The target was the bacterial phosphocarrier protein HPr.

Target sequence: MEFNLQIQNQAGLHARPAAMFAQKASSFKSNIMIFKEGKSANAKSIISIMGLGVKKGDNLLVKIDGPDAAAAGEALKKLVMDKFGEE

Starting minibinder: SDELDRILGERFPDLVSILDPALIAYVLGDPEASERFVREAARRVREEGLVDRLREFRDLLRRIARATEDPGMRRLWEGVVDRVNAALRRLGQ

Co-folded model of the target and the binder:
Amino acid sequence: MEFNLQIQNQAGLHARPAAMFAQKASSFKSNIMIFKEGKSANAKSIISIMGLGVKKGDNLLVKIDGPDAAAAGEALKKLVMDKFGEE
Amino acid sequence: SDELDRILGERFPDLVSILDPALIAYVLGDPEASERFVREAARRVREEGLVDRLREFRDLLRRIARATEDPGMRRLWEGVVDRVNAALRRLGQ
């Protein structure tokens, strides 16, 4: 399963948004990878996410493989649409 | 600095996985959970023979923190370094 995800919150995936993304991703059994400009990160890892340097307006490719991929995709899309509850 | 951050996940995937729970708890404002995860991280590092690798990881993280211009992000990377140092202290390092 794969889809594109545009980051819309002011902070991007830094600090609390990155922790929330990683925590949500970690609640699923599926393997979850995110890609920005040819760089990749394990979506379950705050350190890996912070390493991508994701800013407002950036587009991520999300790839999910596993038994709960559809649920994981929906949860991550909702988290980003809700701007991590910050805006 | 993006190259250093990306290399972190490629060179130290096991340590990233081991330390991430402590970091997530720290960033989300749960210092007690963060300390519990630090203790677990130290245990796993010892069991898997990764003490020297953990020092290398800490040194790379310090370089990332010093190279980070945004003060909020630099403070977070410094928090990461602190969590790794806490694990090293439990390992007698």

All structures and changes in binding described here were computed, not measured.

## Step 1: Position 20

Asp20→Leu, in binder helix 2, was predicted to diminish binding sharply. The aspartate had hydrogen-bonded to HPr Ser45 and to the backbone of Ile46 and Ile47. A leucine side chain cannot make such bonds, which may be why the variant could not be placed reliably on the target. The starting design remained the baseline.

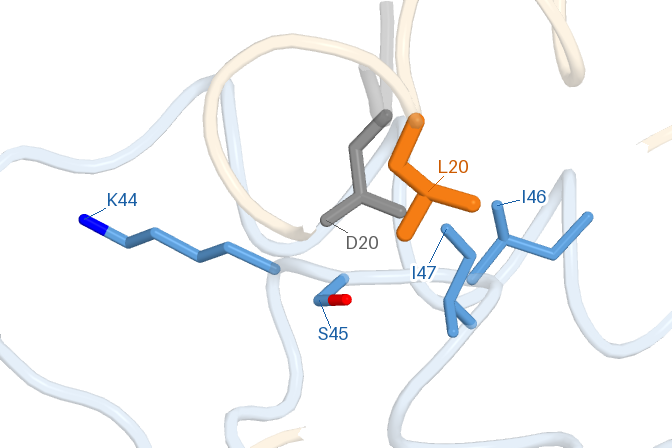
Asp20→Leu, overlaid on the baseline pose, with the old side chain gray, the new one orange and HPr Ser45, Ile46 and Ile47 blue. Dashes in these pictures mark polar contacts in a single prediction; some don't hold up in repeat predictions, and the text doesn't count them.

## Step 2: Positions 57 and 76

Computed binding went down with Phe57→Leu/Leu76→Arg. In binder helix 5, Leu76 had rested against HPr Ala15 and Met50; arginine kept only Ala15, and probably suited this nonpolar patch poorly. Position 57, in helix 4, also lost a faint contact with HPr Ile47, so this step alone could not separate the effects.

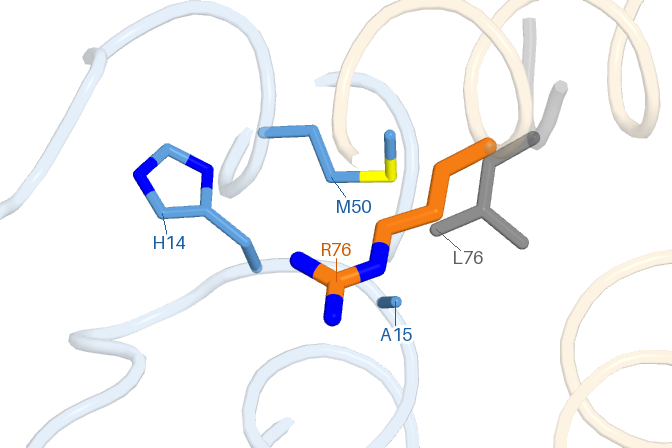
Leu76→Arg beside HPr His14, Ala15 and Met50.

## Step 3: Positions 5 and 28

Asp5→Asn/Leu28→Ala was computed to be unfavorable. Asn5, in binder helix 1, stayed against HPr Gly51 and added a hydrogen bond to its backbone. In helix 2, however, Ala28 no longer reached HPr Ala19, and binder Ile24 left HPr Ala22. The lost hydrophobic packing may have outweighed the new bond.

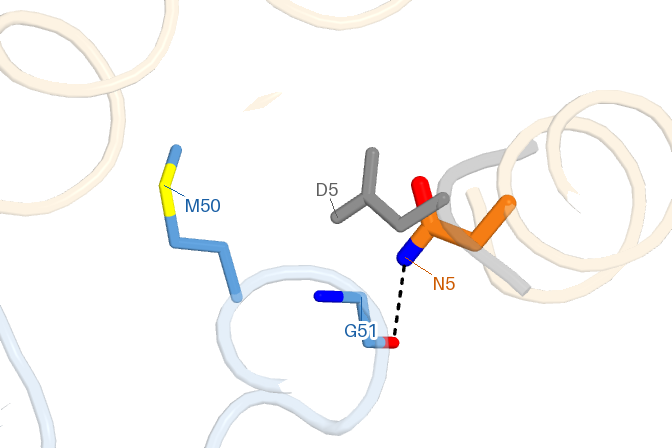
Asp5→Asn near HPr Met50 and Gly51.

## Step 4: Positions 2 and 6

Predicted binding was essentially unchanged by Asp2→Glu/Arg6→Asp, both in binder helix 1, and the pair was not kept. Position 2 exchanged its salt bridge to HPr Lys39 for packing and a backbone hydrogen bond. Asp6 only brushed that lysine, where Arg6 had made no lasting contact.

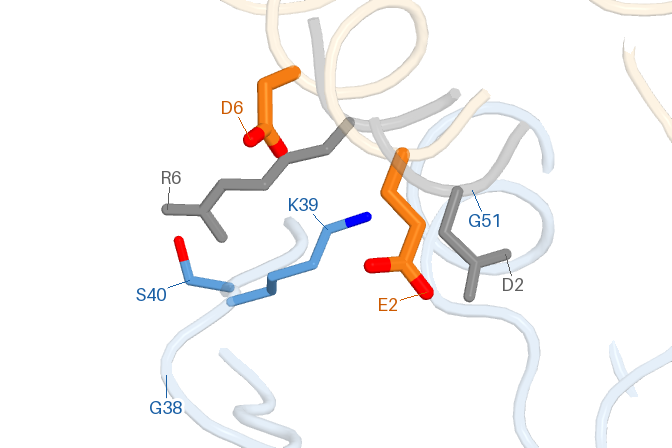
Asp2→Glu/Arg6→Asp around HPr Lys39 and its neighbors.

## Step 5: Position 20

With Asp20→Lys, computed binding went down steeply, and no dependable bound arrangement emerged. Lysine reversed the charge and could not accept hydrogen bonds, making it a likely mismatch for HPr Ser45 and the adjoining backbone that had held the aspartate.

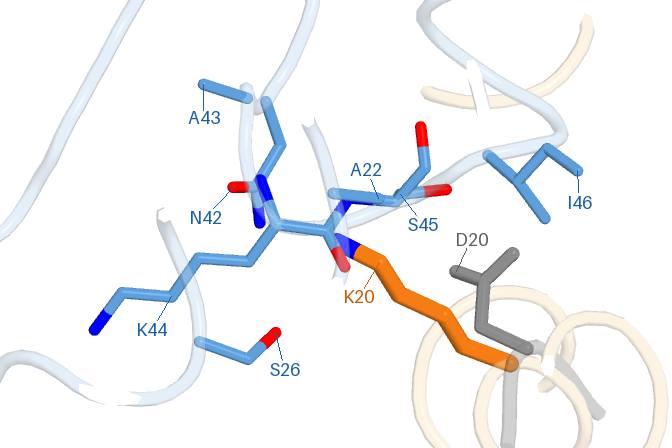
Asp20→Lys, overlaid on the baseline pose, near HPr Lys44, Ser45 and Ile46.

## Step 6: Positions 8 and 20

Leu8→Ala/Asp20→Gln left predicted binding about the same, so the baseline stood. Ala8, in binder helix 1, grazed HPr Ile47 as leucine had. Binder Gln20 gave up the hydrogen bonds to HPr Ser45 and Ile47 but bonded to the backbone of Lys44 and Ile46. This suggested that suitable hydrogen bonding mattered more here than negative charge.

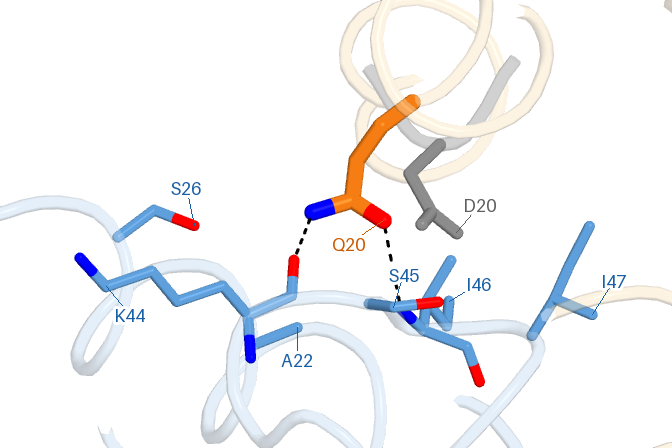
Asp20→Gln beside HPr Lys44, Ser45, Ile46 and Ile47.

## Step 7: Positions 6 and 20

Arg6→Tyr/Asp20→Tyr was computed to be strongly unfavorable. The binder's placement became too uncertain to read contacts from. Since its Arg6 had not engaged the target steadily, the likelier cause was a bulky ring replacing the aspartate at HPr Ser45, though neither mutation was tested alone.

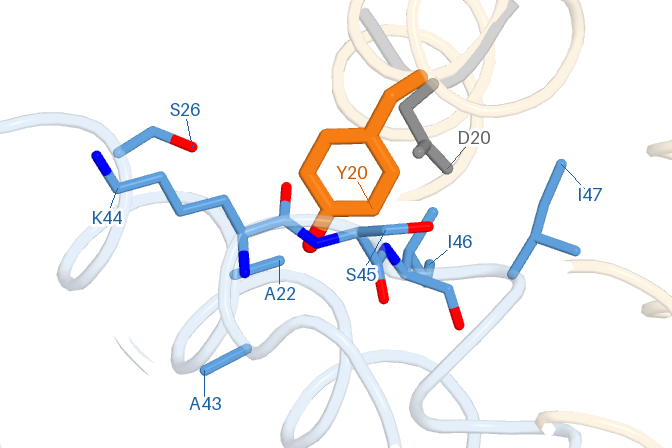
Asp20→Tyr, overlaid on the baseline pose, near HPr Ala22, Ser45 and Ile46.

## Step 8: Positions 5 and 27

Asp5→Ile/Val27→Ala was predicted to boost binding greatly and became the baseline. Where binder Asp5 had touched only HPr Gly51, isoleucine also covered Ile47 and Met50, a natural hydrophobic match. In binder helix 2, Val27 had pressed on HPr Ala15, Ala19 and Ile46, which alanine merely skimmed, and binder Leu28 now reached HPr Met20. Better nonpolar coverage, an easier fit for helix 2, or both could have produced the gain.

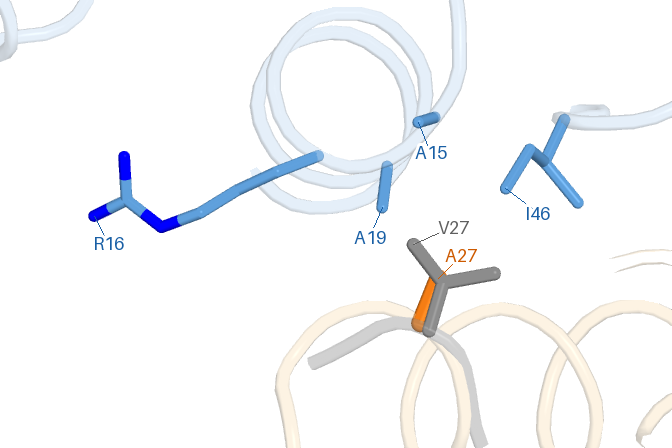
Val27→Ala facing HPr Ala15, Arg16, Ala19 and Ile46.

## Step 9: Position 5

Predicted binding was reduced by Ile5→Ser. Serine retained HPr Gly51 but lost Ile47 and Met50, apparently being too small and polar to cover them. This supported a contribution from the binder's Ile5, without settling what Ala27 had added.

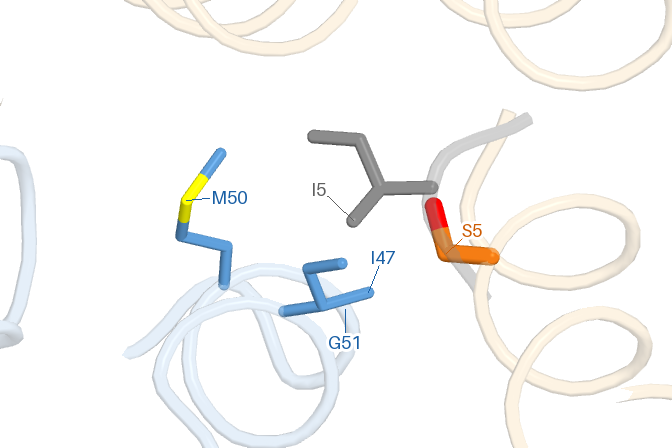
Ile5→Ser beside HPr Ile47, Met50 and Gly51.

## Step 10: Position 76

Computed binding went up with Leu76→Ala, which was carried forward. Alanine met HPr Ala15 and Met50 just as leucine had. Elsewhere, the binder regained the Asp2 salt bridge to HPr Lys39, the Asp20 bond to the backbone of HPr Ile47, and Leu23 packing against HPr Ile46. The smaller side chain may have let the whole binder seat better.

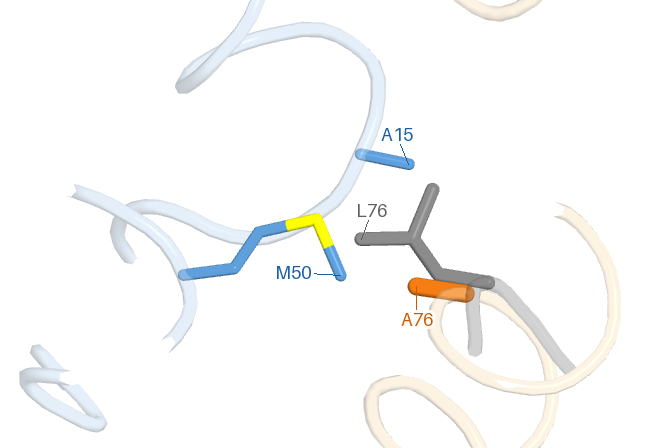
Leu76→Ala at HPr Ala15 and Met50, with the old binder overlaid on the new pose.

## Step 11: Position 76

Ala76→Met was predicted to diminish binding. Methionine still touched HPr Ala15 and Met50, but binder Asp20 lost its bonds to the target backbone, and binder Arg6 came close to the like-charged HPr Lys39. The added bulk seemed to disturb the fit well beyond its own site.

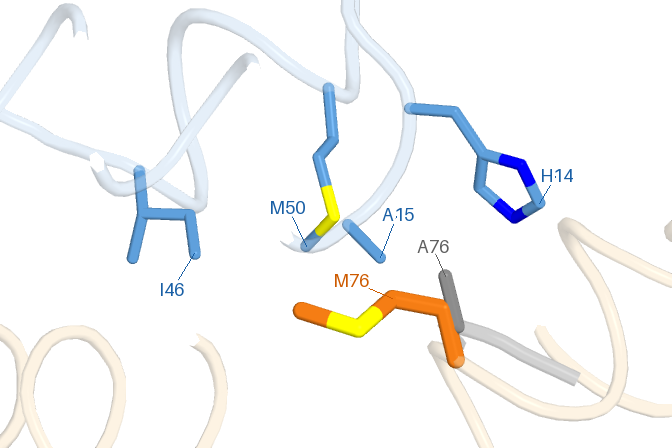
Ala76→Met among HPr His14, Ala15, Ile46 and Met50.

## Step 12: Positions 19 and 76

Leu19→Phe/Ala76→Ser was computed to be favorable, and both mutations entered the baseline. Binder Ser76 preserved the contacts with HPr Ala15 and Met50 and added a hydrogen bond to the Ala15 backbone at little cost in size. That bond was the plausible explanation, although an indirect effect of position 19, in binder helix 2, remained possible: neither residue there touched the target consistently.

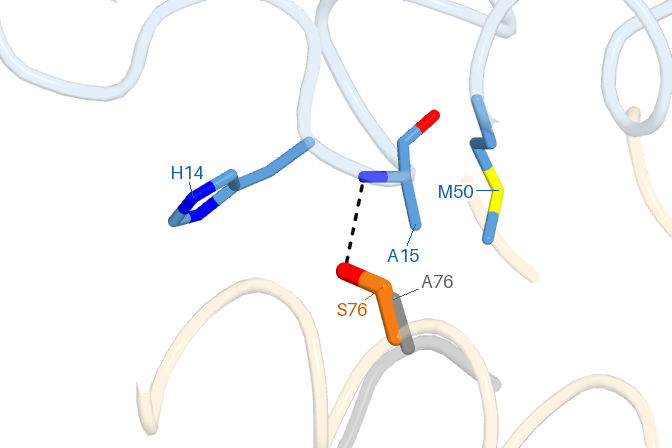
Ala76→Ser beside HPr His14, Ala15 and Met50.

## Step 13: Positions 73 and 76

Predicted binding was greatly reduced by Met73→Phe/Ser76→Ile, both in binder helix 5. Each position lost HPr Met50, and their respective hydrogen bonds to HPr His14 and Ala15 disappeared, as did the bond from binder loop residue Asp70 to that histidine. A rigid ring and a branched side chain together probably crowded this patch.

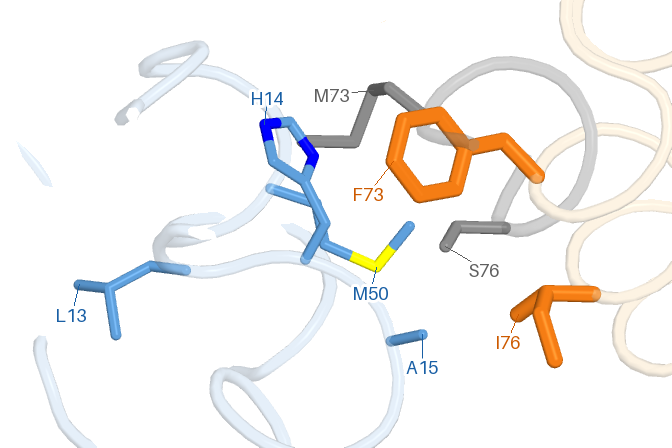
Met73→Phe/Ser76→Ile near HPr Leu13, His14, Ala15 and Met50.

## Step 14: Positions 28 and 76

After Leu28→Met/Ser76→Glu, computed binding went down. Binder Met28 held HPr Ala19 and Met20 but lost Gln23. Binder Glu76 kept the bond to HPr Ala15 and gained one to His14, yet left Met50, while binder Asp70 lost its own bond to the histidine. Reduced packing at either mutated position could have been responsible.

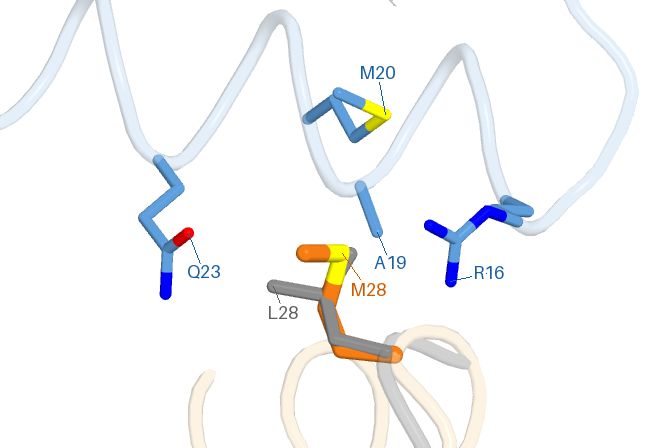
Leu28→Met facing HPr Arg16, Ala19, Met20 and Gln23.

## Step 15: Position 72

Gly72→Leu, in binder helix 5, left predicted binding roughly unchanged and was not retained. Leucine lay against HPr His14, which glycine had scarcely reached, but the hydrogen bond from binder Asp70 to that residue was lost. The effects may have canceled.

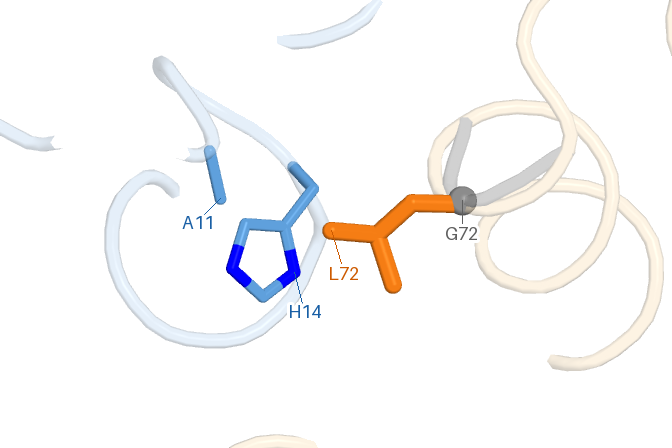
Gly72→Leu near HPr Ala11 and His14.

## Step 16: Position 57

On its own, Phe57→Leu was computed to be about neutral, and the baseline stayed. The phenylalanine's glancing contact with HPr Ile47 vanished and appeared dispensable. This pointed toward Leu76→Arg as the liability in step 2, although the surrounding design had since changed.

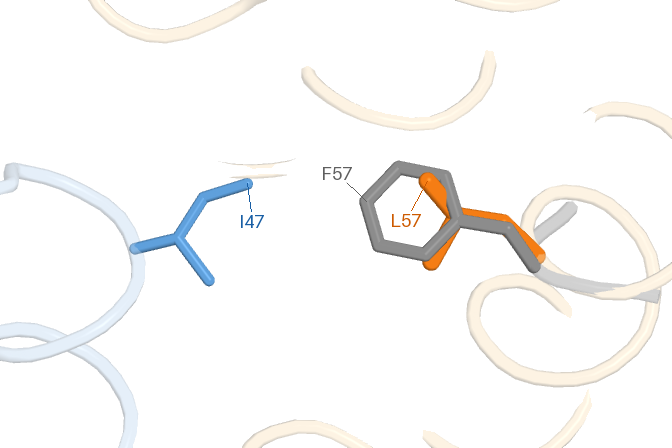
Phe57→Leu near HPr Ile47.

## Step 17: Position 80

Val80→Trp, in binder helix 5, was predicted to diminish binding severely. Valine had touched HPr Met50, and tryptophan reached Ile46 and Ile47 as well. Meanwhile, binder Leu23 left HPr Ile46, and binder Asp20 and Asp70 lost hydrogen bonds to HPr Ile47 and His14, respectively. The large ring probably acted as a wedge.

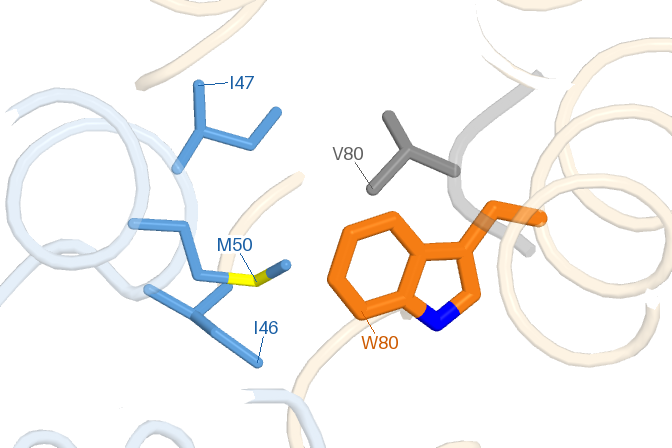
Val80→Trp against HPr Ile46, Ile47 and Met50.

## Step 18: Position 73

Predicted binding was reduced with Met73→Gln. Methionine had lain against HPr His14 and Met50, with its backbone hydrogen-bonded to the histidine; glutamine contacted HPr Gly53 instead. Because the side chains are similar in size, methionine's nonpolar character seemed to be what mattered here.

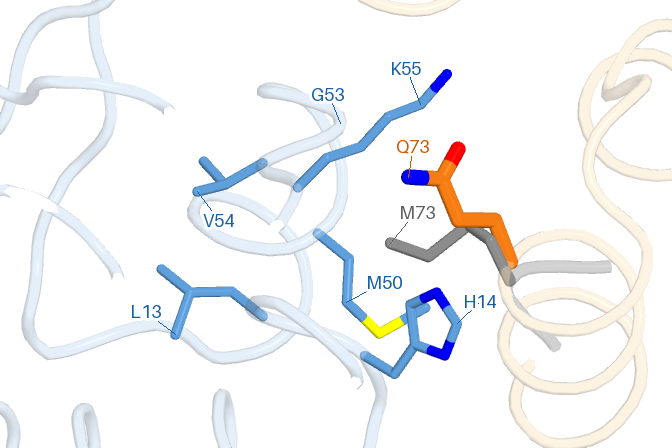
Met73→Gln among HPr His14, Met50 and Gly53.

## Step 19: Position 20

Computed binding held about level with Asp20→Glu, which was not adopted. Glutamate reproduced the hydrogen bonds to HPr Ser45 and the backbone of Ile46 and Ile47. Some packing was lost elsewhere, but the site appeared to tolerate a longer side chain bearing the same carboxylate.

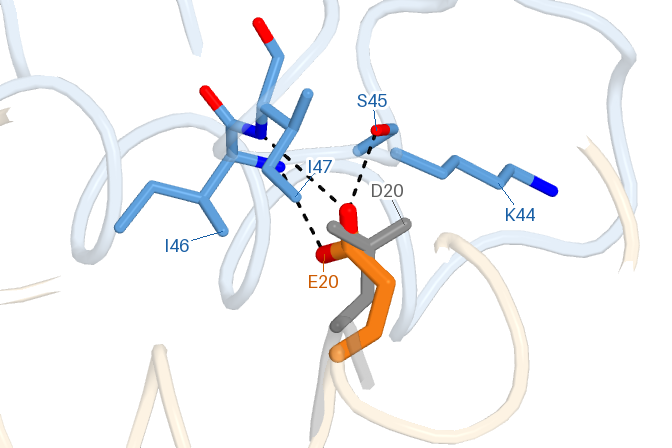
Asp20→Glu beside HPr Lys44, Ser45, Ile46 and Ile47.

## The resulting design

The best design was the baseline from step 12, carrying Asp5→Ile/Leu19→Phe/Val27→Ala/Leu76→Ser. Its interface was modeled with confidence, and its predicted binding was greatly improved over the start.

Final sequence: SDELIRILGERFPDLVSIFDPALIAYALGDPEASERFVREAARRVREEGLVDRLREFRDLLRRIARATEDPGMRRSWEGVVDRVNAALRRLGQ

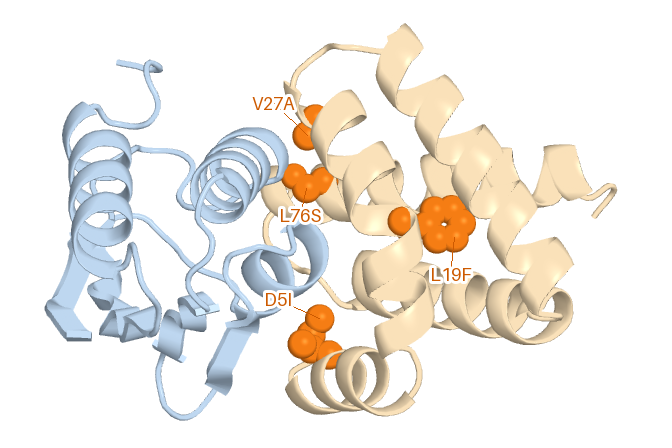
The final complex, with HPr pale blue, the binder pale orange and side chains that differ from the start as orange spheres.

## What HPr wanted from a binder

The predictions favored a polar anchor beside a closely fitted hydrophobic face. The anchor was binder position 20, where aspartate, glutamate or, in a paired mutation, glutamine hydrogen-bonded to the backbone around HPr Ser45. Variants with leucine, lysine or tyrosine there fared far worse.

The HPr surface formed by Ile46, Ile47, Met50 and Gly51 was covered by binder Ile5, Val16, Leu23, Ile24, Met73, Trp77 and Val80, with isoleucine preferred to serine at 5 and methionine to glutamine at 73. Along the HPr helix from Ala15 to Gln23, the favored designs paired a small binder Ala27 with a longer Leu28, though neither was varied alone. Binder position 76 did best when small, as alanine or as a serine able to bond to the HPr Ala15 backbone.

The predictions argued against bulk on this face of binder helix 5, notably larger residues at 76 and tryptophan at 80. Extra local contact was of little use when it displaced hydrogen bonds and packing elsewhere.